# A nanobody on the helical face of RimP

The nanobody in this study covers a largely helical surface of the bacterial ribosome maturation factor RimP. Leucine, methionine, isoleucine and phenylalanine side chains lie there among charged and polar groups, with a short loop alongside.

Target sequence: MSVEKIANLLRSMLDGTDLELLDLKVLGSKGRTMVYAILDHRLRPVGIGELTKISRRFEDLLDMDQDVPREYALNVTSPGIDHPLTHEWEYAKNVGRKLSVQLVTADDRGTSATSEDKQSPSQVGNPYKKGAGSIEQFETFDGELTEVREGELHFADGRTVPLQQVHEAKVKLPW

Starting binder sequence: DVQLVESGGGLVQPGGSLRLSCAASESISSKTEMAWYRQGPGEQRELVAVIVEGDTTKYADSVKGRFTISRDNAKNMVYLLMSNLRPEDTAVYYCNRGALGPWGQGTQVTVSS

Here is the predicted structure of the unmutated complex.
Amino acid sequence: MSVEKIANLLRSMLDGTDLELLDLKVLGSKGRTMVYAILDHRLRPVGIGELTKISRRFEDLLDMDQDVPREYALNVTSPGIDHPLTHEWEYAKNVGRKLSVQLVTADDRGTSATSEDKQSPSQVGNPYKKGAGSIEQFETFDGELTEVREGELHFADGRTVPLQQVHEAKVKLPW
Amino acid sequence: DVQLVESGGGLVQPGGSLRLSCAASESISSKTEMAWYRQGPGEQRELVAVIVEGDTTKYADSVKGRFTISRDNAKNMVYLLMSNLRPEDTAVYYCNRGALGPWGQGTQVTVSS
């Protein structure tokens, strides 16, 4: 079964709505196929009634597909609290909230600050090891998101972060 | 709001053919799923045919090989060509757009000798 073909089929069902398919997983377990779909609304929290209607429509479509096993279980849910934010609209929905952000450091400045010493969050590649190519480094910060525009995140402390620099970001709960 | 209007239903003899049409009030993206459902007397509404992105089509087993869904995006039209009709194809046929999108009012197809 092609997960990407099924995902595209389900996205076609959502076209023209404000709903997005964020993830689709198909797992086999003890001869039973499990389909997990994560959806969200671009502008507001997705409603339970909407999820129910969509789940039934997805079942209608999956039941017609020759590549889907006759017996399967389908779960259609909204993103959980630990869902990484990826699309600009996902960040826009979370303006006013504290995020935990992991950045790819923008400075592959070659061998930056010598590979030999420890520095603040920034690290550089190690040219004397096999990994003389590009080595990704990560920096993590927490901040309250104040604005999202033109592919950039703006935080209360004045920081501006391009989305392309974000490796992973999640809403940080107050507990 | 997109409105959908079905037409082309009628009375036909077993083995006959009909073409149902669904007119949309505004442009529908070529990526949007369009479907035909039907509801027979005392039955639940069932999915009959669907057309999705790339004009990929899928059919219920009960109609496979006899029905063909197609669309003409330039005319905002979706069609269901029904061939070799059987009495059990008797139903109200509905056009539908997407997972949450509107339904048409339906067109009656009756297959009877």
């Amino acid at each position: 079964m092609s997960v990407e073909k099924i995902a595209n089929l389900l996205r076609s069902m959502l076209d023209g709505t404000d709903l997005e398919l964020l993830d689709l997983k198909v797992l086999g377990s003890k001869g039973r196929t499990m389909v997990y779909a994560i959806l969200d609304h671009r502008l507001r929290p997705v409603g339970i009634g909407e999820l129910t209607k969509i789940s039934r429509r997805f079942e209608d479509l999956l039941d017609m597909d020759q590549d889907v096993p006759r017996e399967y279980a389908l779960n259609v849910t909204s993103p959980g609290i630990d869902h990484p934010l990826t699309h600009e609209w996902e960040y826009a929905k979370n303006v006013g909230r504290k995020l935990s952000v992991q950045l790819v450091t923008a400075d592959d400045r070659g061998t930056s600050a010598t590979s030999e010493d420890k520095q603040s969050p920034s690290q550089v590649g190690n040219p004397y090891k096999k990994g003389a190519g590009s080595i990704e480094q990560f920096e993590t910060f927490d901040g309250e998101l104040t604005e999202v525009r033109e592919g950039e995140l703006h935080f209360a402390d004045g920081r501006t972060v391009p989305l392309q620099q974000v490796h992973e970001a999640k809403v940080k709960l107050p507990w | 709001d997109v409105q959908l209007v079905e037409s082309g239903g009628g009375l036909v003899q077993p083995g006959g053919s009909l073409r149902l049409s669904c007119a949309a009030s505004e442009s529908i993206s070529s990526k949007t799923e369009m479907a035909w459902y039907r509801q027979g007397p005392g039955e639940q509404r069932e999915l009959v045919a669907v057309i999705v992105e790339g004009d990929t089509t899928k059919y219920a087993d009960s109609v496979k090989g006899r029905f063909t869904i197609s669309r003409d995006n330039a005319k905002n039209m979706v069609y269901l060509l029904m061939s070799n009709l059987r009495p059990e194809d008797t139903a109200v046929y509905y056009c539908n757009r997407g997972a949450l999108g509107p339904w048409g009012q339906g067109t009656q197809v009756t297959v009877s000798s």

All structures and binding effects described here are computed estimates, and only experiment could confirm them. Each candidate is made from and compared with the baseline, the best design so far. Numbering is sequential along each chain and follows no antibody scheme.

## The CDR1 and CDR3 contacts

The T32I candidate is predicted to leave the binder less able to bind RimP. In CDR1, T32 hydrogen-bonds to target D15 and rests against it. Isoleucine keeps the branched shape but lacks the hydroxyl, which may be the cost, although the candidate has no reliable bound structure to confirm this.

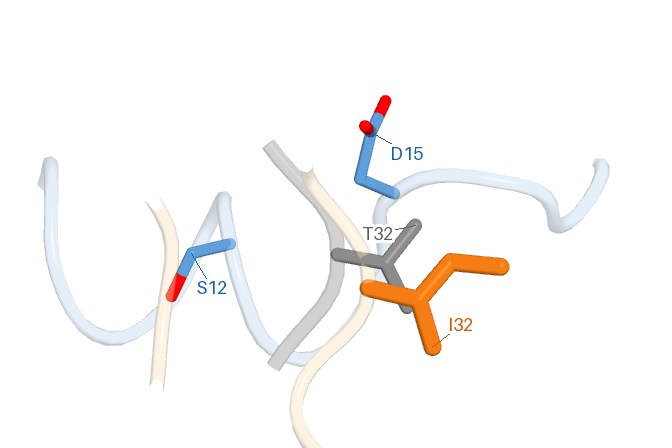
T32I beside target S12 and D15, with the old side chain in gray, the new one in orange and target residues in blue. The close-ups each come from a single predicted structure, whose polar contacts are dashed; the text counts only contacts that most of the models share.

With T32H, E33T and K58H together, the modelled grip on the target loosens. These substitutions remove the threonine that bonds to target D15 and the salt bridges from binder E33 to target R57 and binder K58 to target D65. The new arrangement is uncertain, and no single substitution can be blamed.

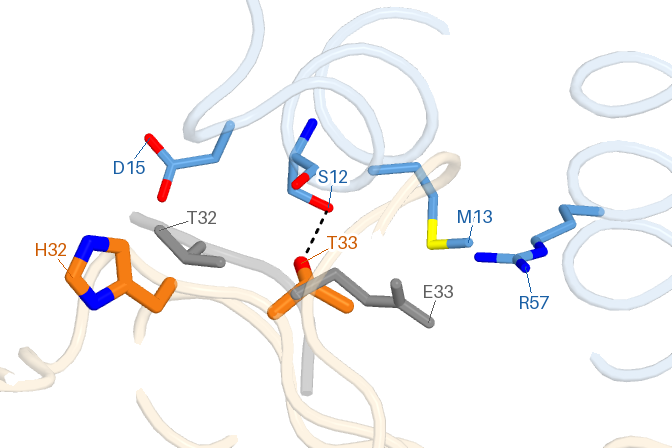
E33T and T32H with target S12, M13, D15 and R57.

Due to L100Q, the predicted interaction is undermined. In CDR3, L100 lies against target L19 and K53, whose long hydrocarbon stem can partner a leucine. Glutamine probably brings too much polarity to this spot, though its own contacts cannot be assigned.

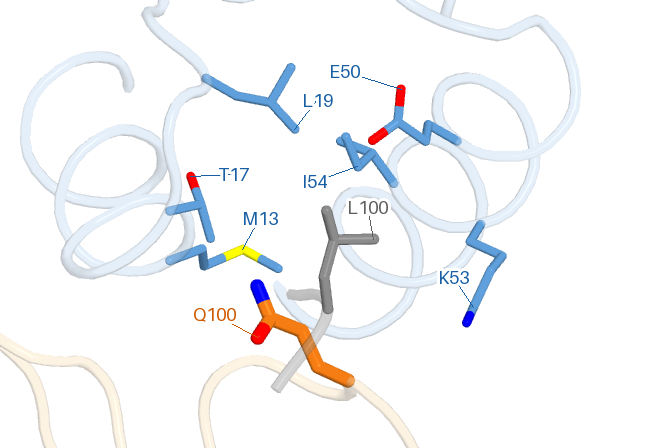
L100Q overlaid on the baseline pose, near target L19, E50, K53 and I54.

For V50Y, Y59W and A99W together, the computed verdict is detrimental. In CDR2, V50 meets target L61 and Y59 only grazes target M64, while A99 in CDR3 touches target M13 and shares a backbone hydrogen bond with it. Every replacement is larger, so crowding is plausible, but no dependable complex shows where.

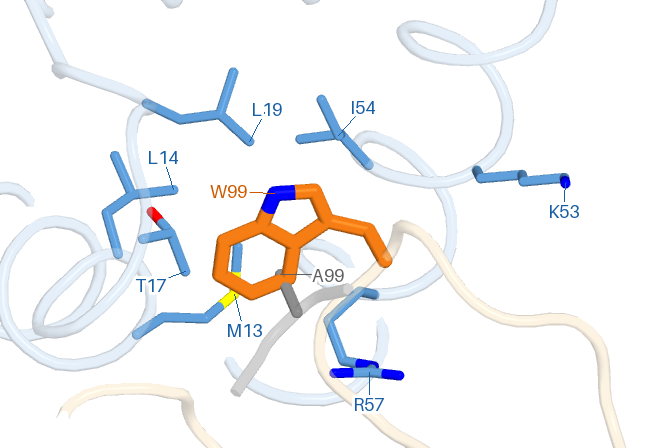
A99W among target M13, L14, I54 and R57.

## Around target L9, S12 and D15

When K58H is applied alone, the predicted hold on the target should persist about unchanged. This CDR2 lysine touches target L9 and pairs with D65, whereas histidine lies against target M64 and D65. The salt bridge appears dispensable, or the new packing offsets its loss. The starting design remains the baseline.

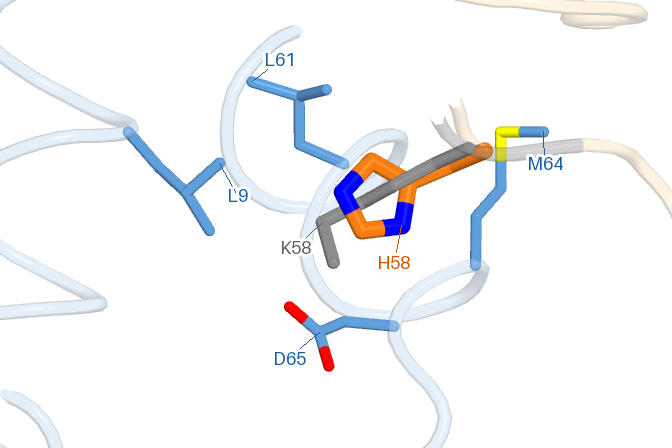
K58H with target L9, L61, M64 and D65.

The candidate carrying E33T, E53D and K58H is expected to be better able to bind. Binder T33 gives up the glutamate's salt bridge to target R57, but nestles against target S12 and M13 and hydrogen-bonds to both the backbone and side chain of S12. Binder D53 keeps a backbone bond to that serine, and H58 again meets target M64 and D65. Target R57 loses contact with binder Y37 and gains a bond to the backbone of binder A99.

Since K58H alone changes little, the short polar fit of T33 is an attractive explanation, though it is not separated from E53D. All three substitutions enter the baseline.

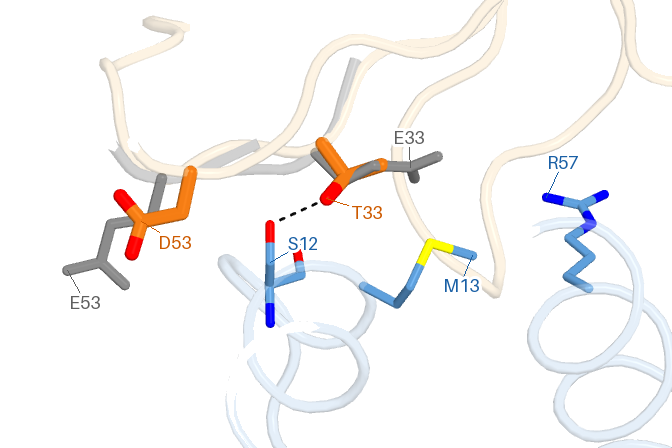
E33T and E53D with target S12, M13 and R57.

The modelled grip of the T33L, G98D and L100D candidate loosens greatly. The binder loses the hydroxyl that bonds to target S12, adds a side chain where its backbone bonds to target R57, and puts a charge where leucine meets target L19 and I54. Any of these could hurt, and the complex is too uncertain to distinguish them.

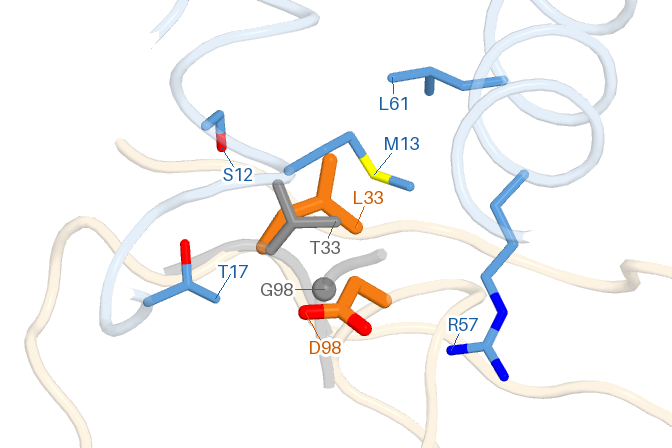
T33L and G98D overlaid on the baseline pose, near target S12, M13 and R57.

Due to V52T, the computed interaction is reinforced. This CDR2 position touches target L9 both before and after, so the contacts do not explain the gain. Threonine has nearly the shape of valine, and its hydroxyl may simply suit the surroundings better. T52 is carried forward.

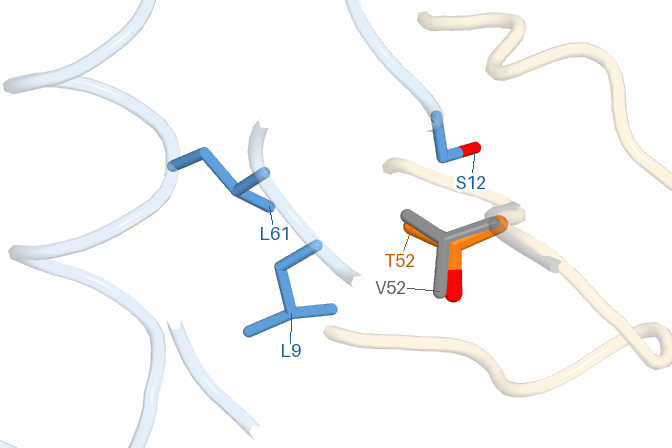
V52T beside target L9, S12 and L61.

For T32H alone, the predicted verdict is strongly detrimental. The threonine's hydrogen bond to target D15 disappears, and histidine merely brushes target D15 and G16. Binder K31 also loses its backbone bond to target S12, while binder T52 shifts from target L9 to S12 and binder H58 from target M64 to L9. In this setting, histidine seems to surrender a polar anchor without supplying another.

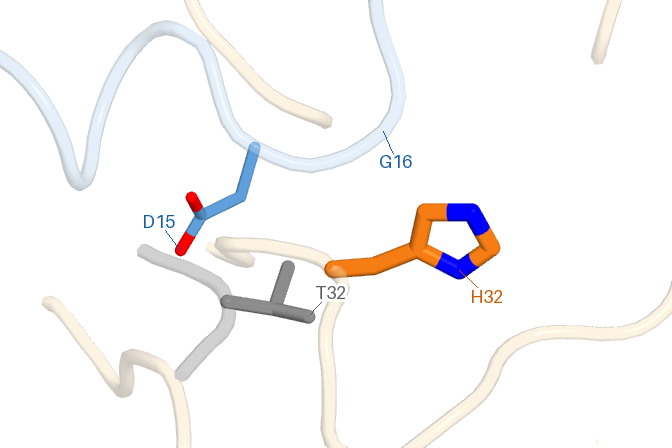
T32H beside target D15 and G16.

## CDR3 and the surface around target I54

When K31T, T52N and L100Y are applied, binding is expected to weaken sharply. In the baseline, the backbone of binder K31 bonds to target S12, and binder T52 touches target L9. Binder L100 fits among target L19, E50, K53 and I54, with a backbone bond to K53. Tyrosine may be too bulky for that site, but the substitutions come together and yield no trustworthy structure.

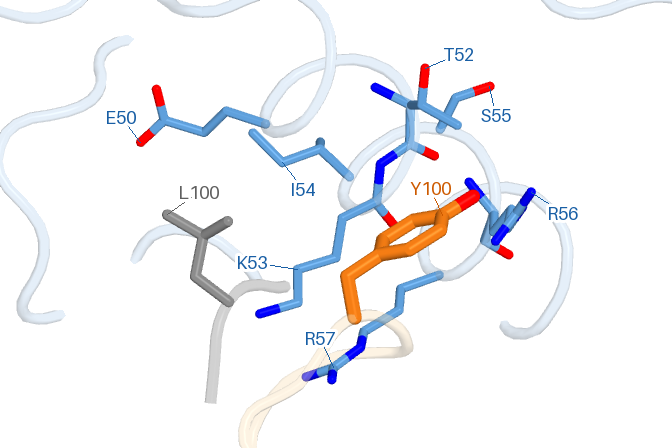
L100Y overlaid on the baseline pose, near target E50, K53, I54 and R57.

The Y59R, L100E and G101S candidate is predicted to leave the binder far less able to bind. Binder Y59 has only a glancing contact with target M64 to lose. Likelier causes are a carboxylate in the leucine's place, near target E50, or a constraint on binder G101, whose backbone bonds to target R57. The new contacts remain unresolved.

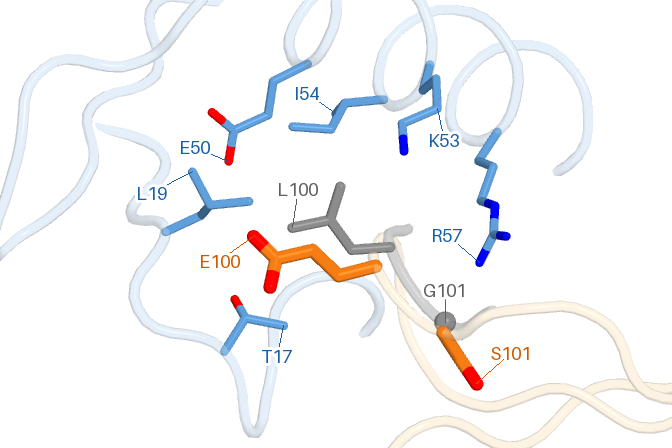
L100E and G101S with target L19, E50, K53, I54 and R57.

The computed grip of the A99V candidate loosens. Alanine touches target M13 and I54 and bonds to the M13 backbone, whereas valine touches target M13 and R57 and lacks that bond. Also lost are the bond from binder K31 to target S12, the salt bridge from binder R97 to target D15, and the packing of binder L100 against target K53. The added bulk appears to unsettle the neighboring contacts.

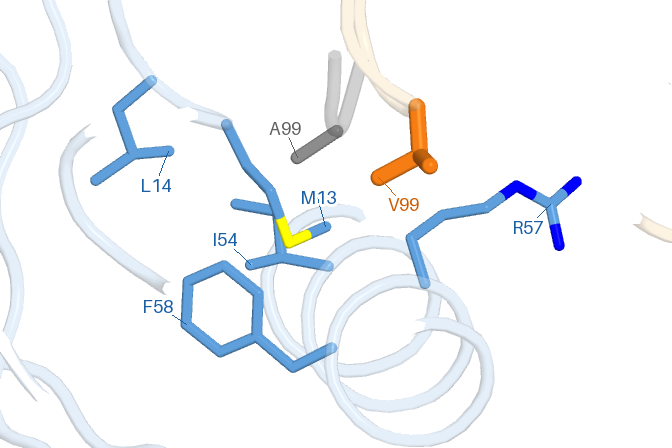
A99V among target M13, L14, I54, R57 and F58.

Due to L100G, the predicted interaction is severely undermined. Glycine removes the side chain that spans target L19, E50, K53 and I54 and makes the loop more flexible, and the binder can no longer be placed reliably. Together with L100Q, this suggests that the site depends on nonpolar bulk.

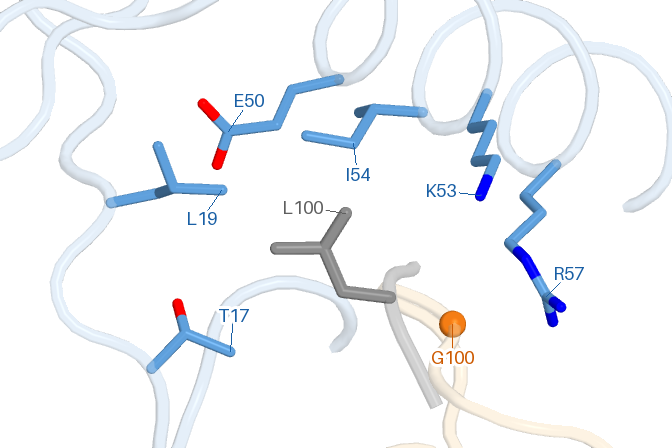
L100G with target L19, E50, K53 and I54.

For T52W, R97N and G98S together, the computed verdict is highly detrimental. A large ring replaces the threonine beside target L9, the arginine paired with target D15 goes, and serine replaces a glycine whose backbone bonds to target R57. Without a credible bound arrangement, crowding, lost charge and loop strain all remain possible. The baseline is still the design that introduced V52T.

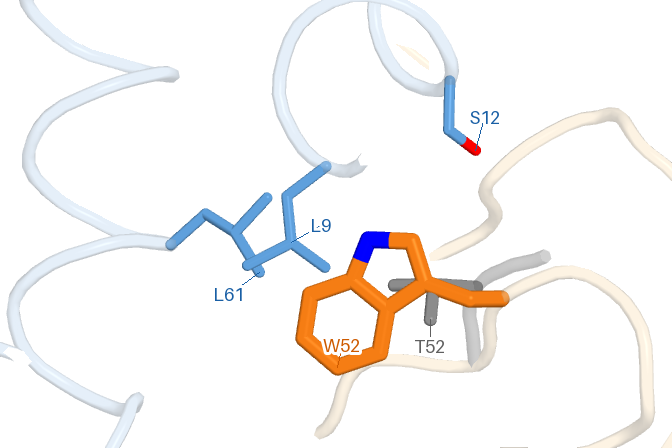
T52W overlaid on the baseline pose, near target L9, S12 and L61.

## Target R57 and the loop at G16

When N96Y is applied, the modelled hold on the target strengthens. The CDR3 asparagine hydrogen-bonds to target R57, whereas tyrosine lies against it, and aromatic rings generally make good partners for arginine. Binder Y37, in the framework, regains its bond to R57 and packs against target D60, while binder K31 meets target D15. These gains apparently outweigh the loss of binder R97's salt bridge and of the contacts that binder G101 and W103 make with target R57. Y96 joins the baseline.

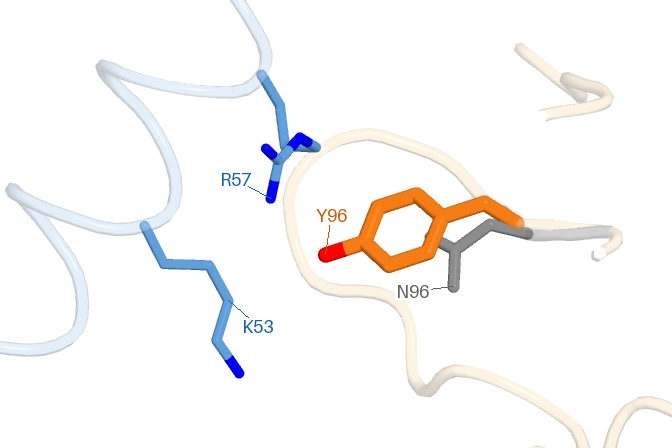
N96Y beside target K53 and R57.

The T32H, D53G and A99V candidate is predicted to leave the binder better able to bind. Binder H32 trades the threonine's bond to target D15 for one to the backbone of target G16. On either side, binder K31 and T33 form backbone-to-backbone bonds with target G16 and D15 respectively, although T33 loses its bond to the target S12 side chain. The backbone at binder position 53 switches from target S12 to D15. Binder V99 gives up the alanine's backbone bond but reaches a broad patch of target M13, L14, I54, R57 and F58.

T32H and A99V are each unfavorable alone on an earlier baseline. Here the loops seem to settle differently, perhaps because glycine removes a negative charge that would oppose target D15. D53G is never tested alone, however, and Y96 is now present too. All three substitutions are kept.

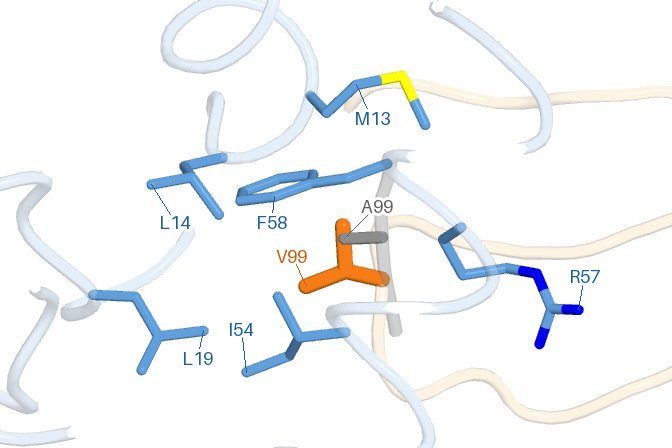
A99V among target M13, L14, L19, I54, R57 and F58.

## The whole interface

This last candidate is the best overall and is predicted to bind far better than the start, though its modelled interface is only moderately certain. It carries T32H, E33T, V52T, E53G (by way of D53), K58H, N96Y and A99V.

Final binder sequence: DVQLVESGGGLVQPGGSLRLSCAASESISSKHTMAWYRQGPGEQRELVAVITGGDTTHYADSVKGRFTISRDNAKNMVYLLMSNLRPEDTAVYYCYRGVLGPWGQGTQVTVSS

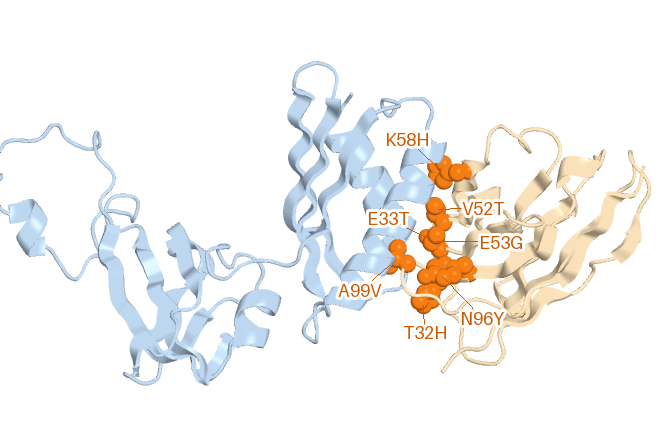
The final complex, with the target in pale blue, the binder in pale orange and side chains that differ from the start as orange spheres.

The predictions favor a binder whose CDR3 covers the target's nonpolar patch with well-fitted side chains: leucine at 100 against target K53 and I54, a small hydrophobic residue at 99 against target M13, and tyrosine at 96 against target R57. Binder framework residues Y37 and L47 extend the contact to target D60 and M64. Along target S12 to G16, the preference is for hydrogen bonding and compact neighbors, with threonine at binder positions 33 and 52 and a side chain at 32 that can bond to the loop. Binder position 58 accepts lysine or histidine.

The predictions disfavor glutamine or glycine at 100, as well as the combinations that put an acid or tyrosine there or large rings at 50, 52 or 99. Histidine at 32 and valine at 99 are favored only as part of a set that includes G53 and Y96. Where each is tried singly, the original threonine and alanine are preferred.